The target is a phosphoesterase from Lachnospiraceae, and the sequence used may be a single domain of the protein.

Target sequence: MKKILVLSDSHGEVDAMVQAVHLENPDMVIHLGDCMRDATRLKQQCPEIVLEQVPGNCDLSMDVCTRVLLVSGMPIMICHGHEYGVKMGLLGLRLKAEELGVKAVLFGHTHRVFYEDLNGIIYLNPGSIGSPPYEISPSYGILTVDGQNEKIRYDVKYLEDVVC

The site is a mostly helical stretch from His82 to Glu99, with Met62, Asp63, Val64 and His109 nearby. It mixes nonpolar side chains, glycines and charged residues. The starting design, a 68-residue minibinder, faced it with two helices.

Starting sequence: MLSPEDRQIARTAEEFIEWAARLLEEGRDIYSPEEIARLLARQAQWFLEAIARILRKREERRRRRGRQ

Every structure and binding outcome here was predicted by computer, and none was measured. Each design was made from the best so far, the incumbent, and compared with it. All mutations are in the binder, and residues numbered 62 or higher below are the target's.

The first design combined I30F, Y31Q and A50I. Ile30 had grazed the target's Lys87 and Met88, loop residue Tyr31 had rested on Met62, and Ala50 on Leu95. The set was computed to be strongly unfavorable and was dropped. No reliable binding mode emerged, so the loss could not be traced to any one mutation.

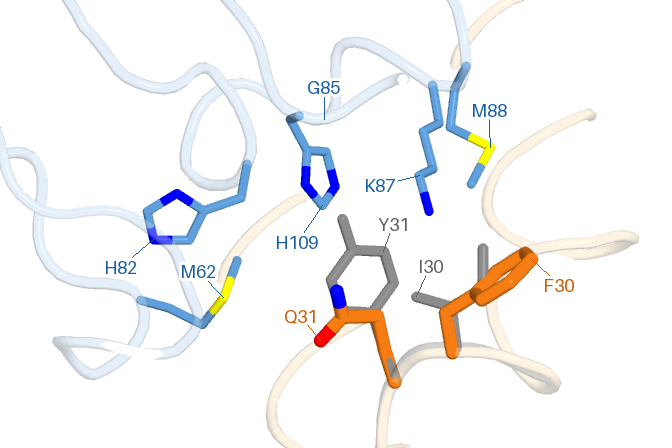
Y31Q and I30F laid onto the earlier pose near target Met62, Lys87 and Met88, with old side chains gray, new ones orange and target residues blue. Each close-up shows one of several predicted models, with close polar atoms joined by dashes; some don't hold up in repeat predictions, and the text doesn't count them.

A44G removed a helix 2 methyl group that had no lasting contact with the target. It was computed to be neutral, and the incumbent stayed. The glycine made no contact either, consistent with a position outside the interface.

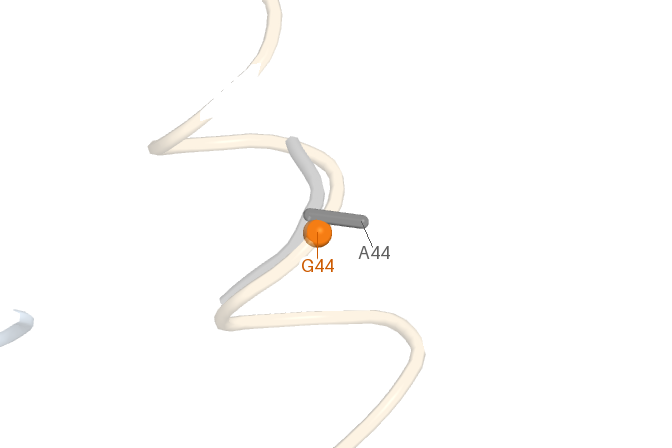
A44G, with no target residue close enough to draw.

G27N added a side chain in helix 1, where Gly27 had brushed the target's Met88. The mutation was computed to be unfavorable and was not kept. The model could not place the binder with confidence, and one possibility is that there was little room for a side chain here.

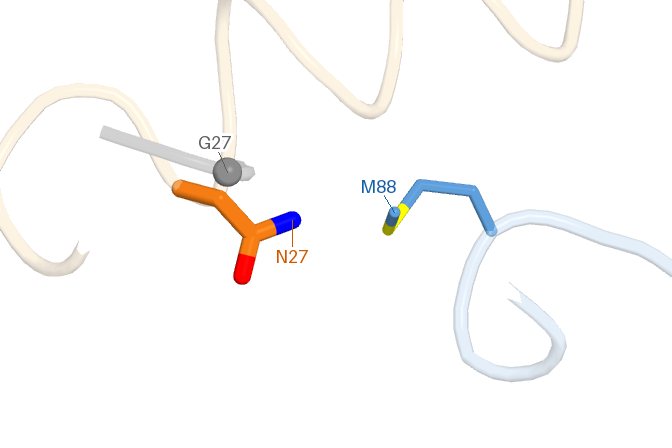
G27N beside target Met88.

W19F, L23M and Y31W came together. Trp19 had hydrogen-bonded to the backbone of the target's Gly85 and lain against Met88 and Gly89, while Leu23 had touched Met88 and Tyr31 had touched Met62. Computed to be highly unfavorable, the design was discarded. All three replacements were hydrophobic, but without a dependable pose the misfit could not be located.

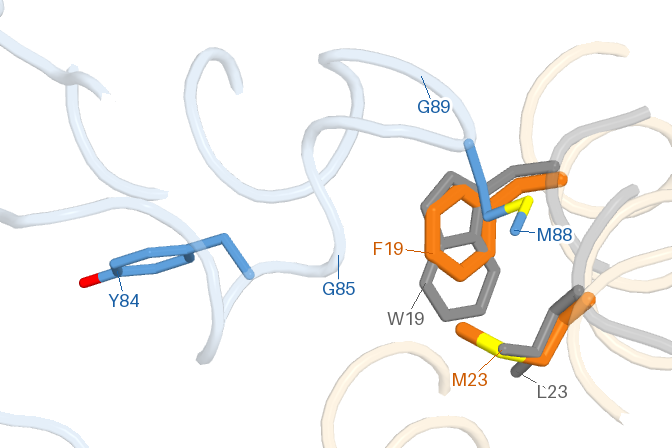
W19F and L23M near target Gly85, Met88 and Gly89.

The next design carried Y31K, L39N and Q43R. Tyr31 and Leu39 had both contacted the target's Met62, Leu39 had also met Glu83, and Gln43 had lightly touched Tyr84, Leu91 and Gly92. The combination was computed to be very unfavorable, leaving the incumbent in place. The complex was too uncertain to interpret, though putting polar and charged groups against largely nonpolar surface may have been costly.

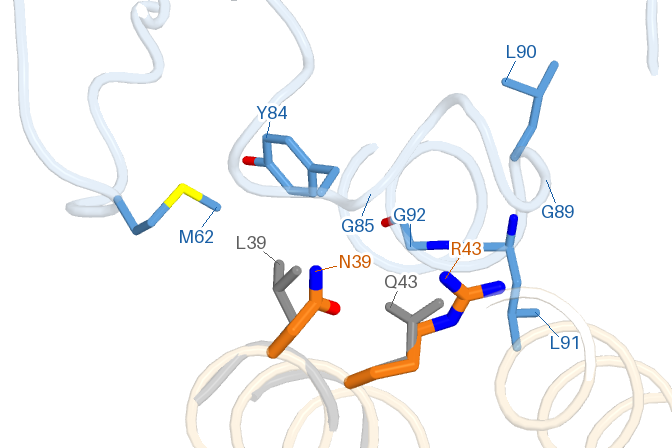
Q43R and L39N laid onto the earlier pose near target Met62, Tyr84, Leu91 and Gly92.

R22K, L39R and R42K followed. Arg22 had lain along the target's Met88 and hydrogen-bonded to its backbone. Leu39 had touched Met62 and Glu83, and Arg42 had bonded to the backbones of both while resting on Val64. This set was computed to be sharply unfavorable and was rejected. No trustworthy pose remained. Lysine keeps arginine's charge but lacks its reach and flat hydrogen-bonding group, which may have mattered, as may the new charge at 39.

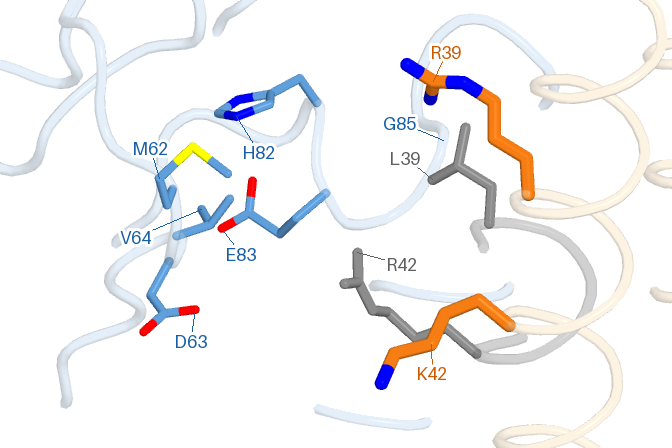
L39R and R42K near target Met62, Val64 and Glu83.

L23M, L39I and Q43L changed the leucine on the target's Met88, the leucine on Met62 and Glu83, and the glutamine skimming Tyr84, Leu91 and Gly92. The result was computed to be unfavorable, so the starting design remained the incumbent. Met23 still touched Met88, Ile39 met Met62 and Gly85, and Leu43 reached Leu91. The binder's Trp19 gained Leu91 and Glu26 gained Met88, but Trp19 lost its hydrogen bond and Ala50 left Leu95. The new packing apparently did not repay those losses.

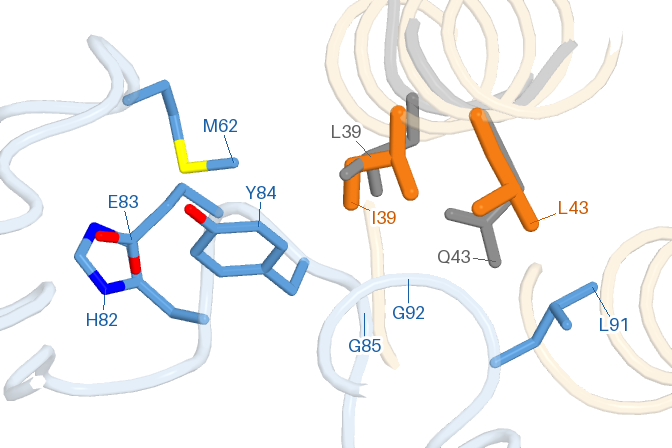
L39I and Q43L near target Met62, Gly85 and Leu91.

W19F, I30Y and W46L altered both helices. Trp19 had bonded to the target's Gly85 and covered Met88 and Gly89, Ile30 had only grazed Lys87 and Met88, and Trp46 had spanned Val64, Tyr84, Gly92 and Lys96. The design was computed to be favorable and became the incumbent. Phe19 covered Gly85, Met88 and Gly89 without the hydrogen bond, Tyr30 settled on Lys87 and Met88, and Leu46 traded Val64 for Leu95. The binder's Leu39 gained Tyr84 and Gly85, while Phe16 left Leu91 and Tyr31 left Met62. Smaller side chains at 19 and 46 may have let the helices sit closer, but no mutation could be credited alone. W19F had also appeared in an unfavorable set, so context mattered.

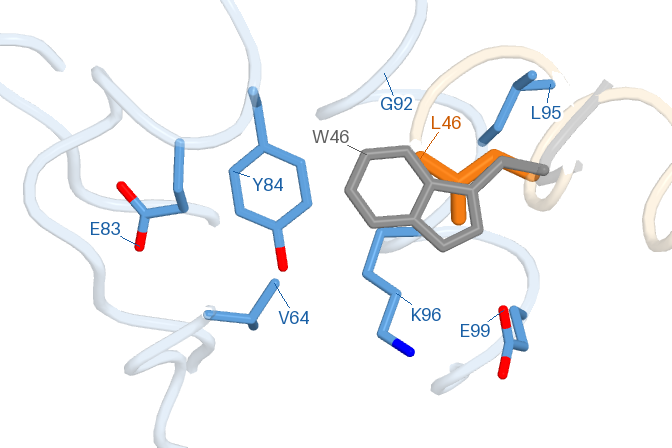
W46L among target Val64, Tyr84, Gly92, Leu95 and Lys96.

R22Y replaced the arginine that lay on the target's Met88 and bonded to its backbone. On its own, it was computed to be strongly unfavorable, and it was dropped. The binder no longer had a well-defined placement. A rigid ring probably could not supply both arginine's flexible packing and its backbone hydrogen bond.

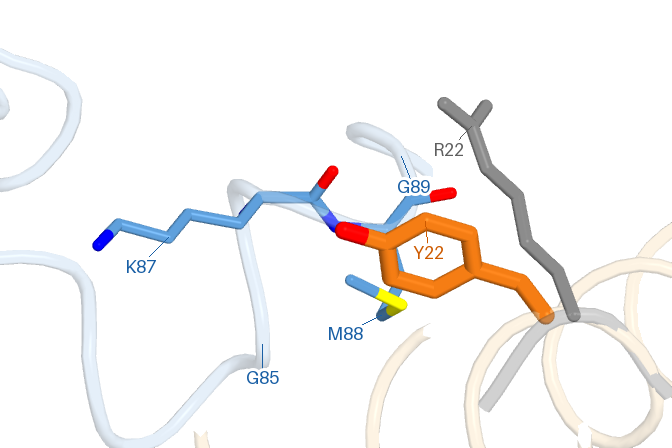
R22Y laid onto the earlier pose near target Lys87, Met88 and Gly89.

Another design joined R22Y to R38L and R53K. Besides Arg22's hold on the target's Met88, Arg38 had brushed Met62, and Arg53 had touched Glu99 and bonded to the backbone of Leu95. The trio was computed to be highly unfavorable and was set aside. Again no reliable pose formed. R22Y could account for that by itself, so little was learned about the other two.

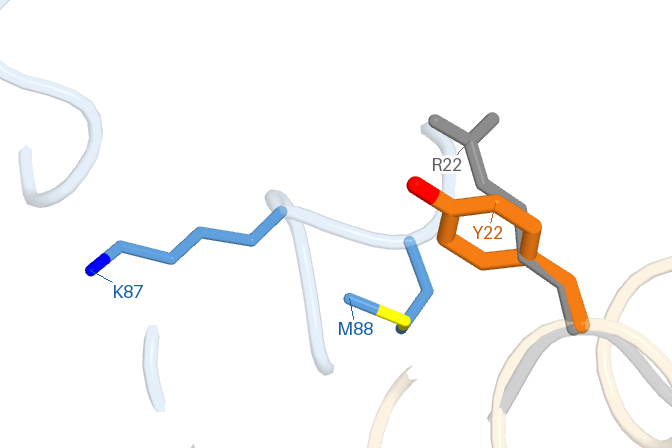
R22Y laid onto the earlier pose beside target Lys87 and Met88.

Y31R, L39R and L46I were tried next. Tyr31 had been in slight contact with the target's His82, Gly85 and His109, Leu39 had covered Glu83, Tyr84 and Gly85, and Leu46 had sat among Tyr84, Gly92, Leu95 and Lys96. The change was computed to be very unfavorable, and the incumbent stood. With the pose uncertain, the cause stayed open, although every design with a polar or charged residue at 39 had fared badly.

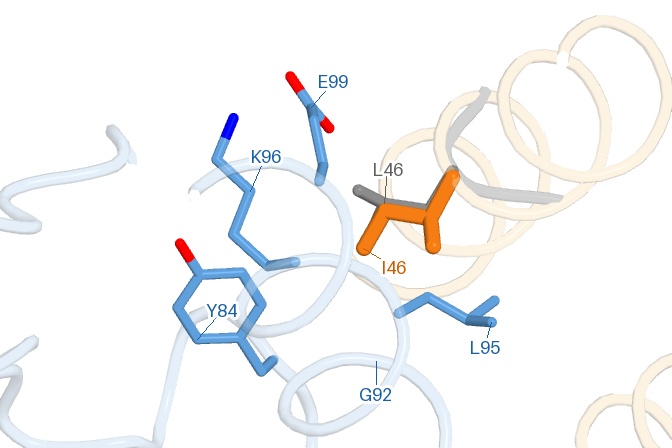
L46I laid onto the earlier pose near target Tyr84, Gly92, Leu95 and Lys96.

E49R reversed a charge in helix 2, where Glu49 had sat close to the target's similarly negative Glu99. It was computed to be favorable and was carried forward. Arg49 formed a salt bridge with Glu99. Turning repulsion into attraction likely outweighed its new proximity to the positive Lys96.

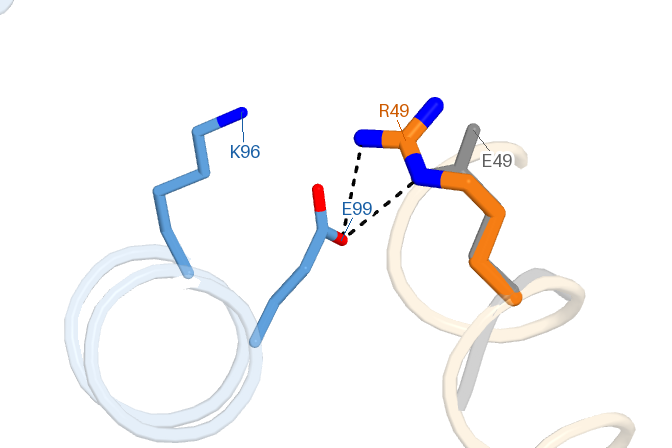
E49R with target Lys96 and Glu99.

R28P changed a residue late in helix 1 that had no steady target contact. The mutation was computed to be essentially neutral and was not adopted. Pro28 also stayed clear of the target, and the binder's Leu39 lost Met62 at no evident cost. Proline usually disrupts helices but may have been tolerated this near the loop.

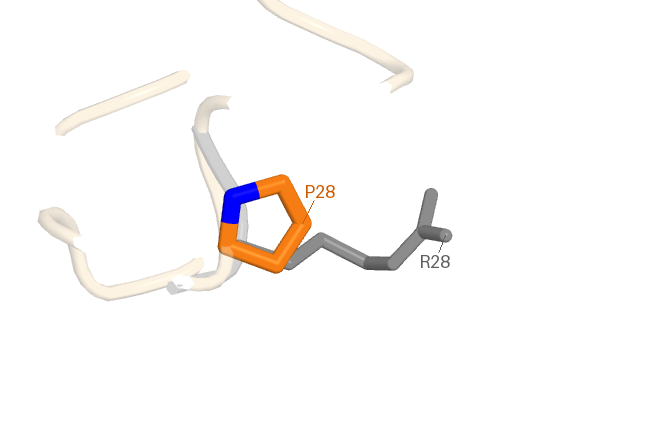
R28P, with no target residue close enough to draw.

L46K put a charge where leucine had nestled among the target's Tyr84, Gly92, Leu95 and Lys96. It was computed to be sharply unfavorable and was discarded. Lys46 kept Tyr84, Gly92 and Leu95 but lost Lys96. The binder's Arg38 lost its salt bridge to Asp63 and Arg42 came off Val64 and Glu83, while Arg22 and Tyr31 gained backbone hydrogen bonds to Lys87 and His82, respectively. Placing a positive charge in a mostly nonpolar pocket beside another lysine was the likely cost.

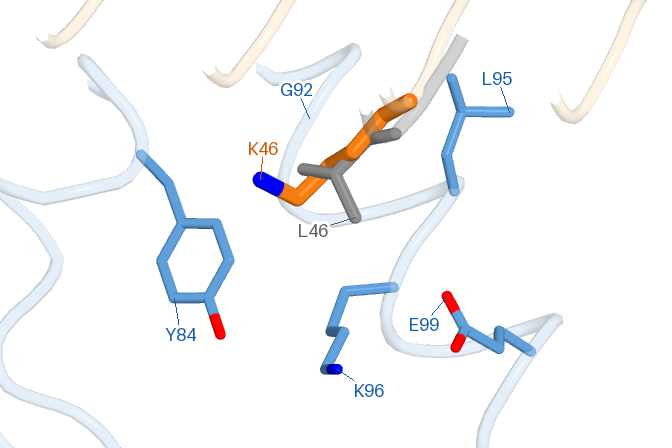
L46K among target Tyr84, Gly92, Leu95 and Lys96.

Y30R replaced the ring resting on the target's Lys87 and Met88. This was computed to make little difference, and Tyr30 was retained. Arg30 lost that packing and sat near the like-charged Lys87. The binder's Glu35 and Leu39 also left Met62, and the bridge from Arg38 to Asp63 broke. The contacts did not explain the tolerance, but it suggested that these interactions were peripheral.

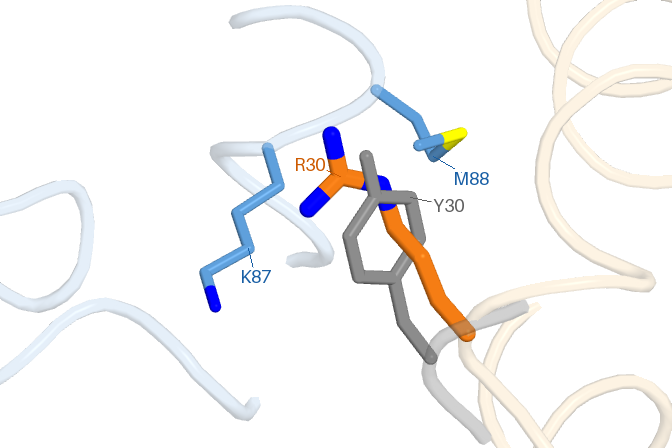
Y30R beside target Lys87 and Met88.

F19I, G27I and R53K were combined. Phe19 had covered the target's Gly85 and Met88, Gly27 had brushed Met88, and Arg53 had lain against Glu99 in a salt bridge. Computed to be strongly unfavorable, the design was not kept. It gave no dependable pose. Crowding at 27 would fit the G27N result, but the lost ring or shorter cation could also have contributed.

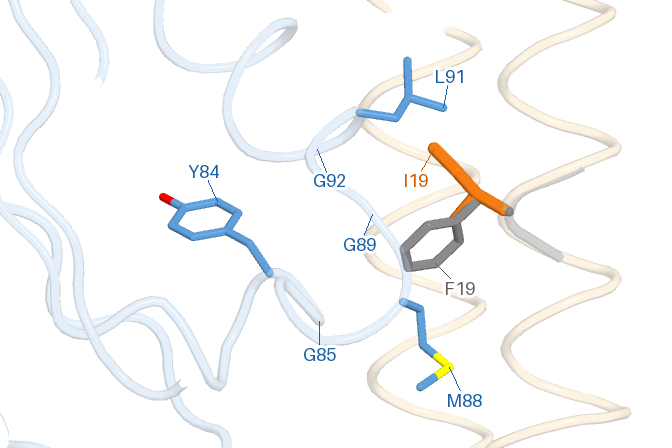
F19I laid onto the earlier pose near target Gly85, Met88 and Gly89.

T12L, L39I and Q43N made up another design. Thr12 had touched the target's Leu95, Leu39 had spread over Met62, Glu83, Tyr84 and Gly85, and Gln43 had by then been hydrogen-bonding to the backbones of Tyr84 and Gly92. The set was computed to be favorable and became the incumbent. Leu12 rested on Leu95, Ile39 touched only Gly85, and Asn43 kept the backbone bonds. The binder's Tyr31 gained Lys87 and Arg42 gained Tyr84, while Glu35 and Arg42 let go of Met62, and Arg38 of Asp63. A more hydrophobic partner for Leu95 and a shorter amide at 43 may have helped, though neither was isolated. L39I had earlier been unfavorable alongside L23M and Q43L, so its own effect remained unclear.

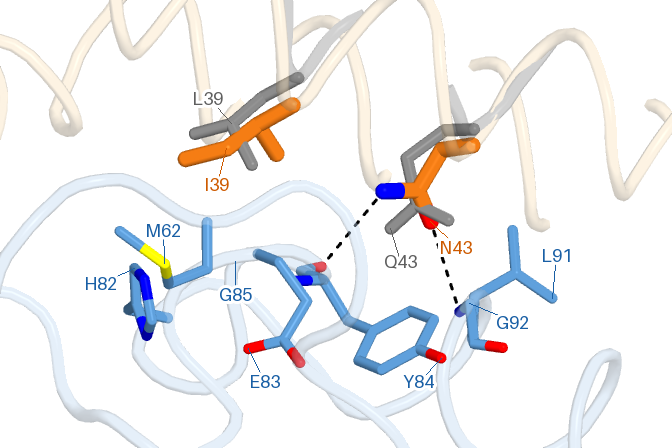
L39I and Q43N near target Tyr84, Gly85 and Gly92.

That design was the best overall, carrying T12L, W19F, I30Y, L39I, Q43N, W46L and E49R. Its predicted binding was far better than the start's, and its interface was modelled with confidence.

Final sequence: MLSPEDRQIARLAEEFIEFAARLLEEGRDYYSPEEIARILARNAQLFLRAIARILRKREERRRRRGRQ

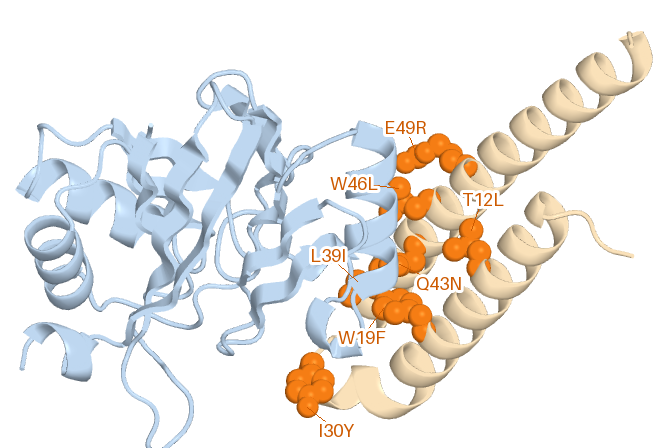
The final complex, with the target pale blue, the binder pale orange and side chains that differ from the start as orange spheres.

The predictions favor a binder that covers the target's Tyr84 to Leu95 with nonpolar side chains and bonds to its exposed backbone. In the best model, the binder's Phe19 lay over Gly85, Met88, Gly89 and Leu91, Leu46 filled the pocket by Tyr84 and Gly92, and Ile39 covered Gly85. Leu12, Phe16 and Leu23 met Leu95, Leu91 and Met88, respectively. Backbone hydrogen bonds came from Arg22 to Met88, Arg42 to Glu83, and Asn43 to Tyr84 and Gly92, while Tyr31 bonded to His109. At the rim, the predictions favor complementary charge, with the binder's Glu15 facing Arg94 and its Arg49 and Arg53 facing Glu99.

Single mutations gave the firmest predicted guidance: keep Arg22 and Gly27, prefer arginine to glutamate at 49, and avoid lysine at 46. Polar residues at 39 and replacements of Tyr31 also looked risky, but were only tried in combinations. Positions 28, 30 and 44 tolerated the single changes made there, and contact with the target's Met62 and Asp63 appeared dispensable.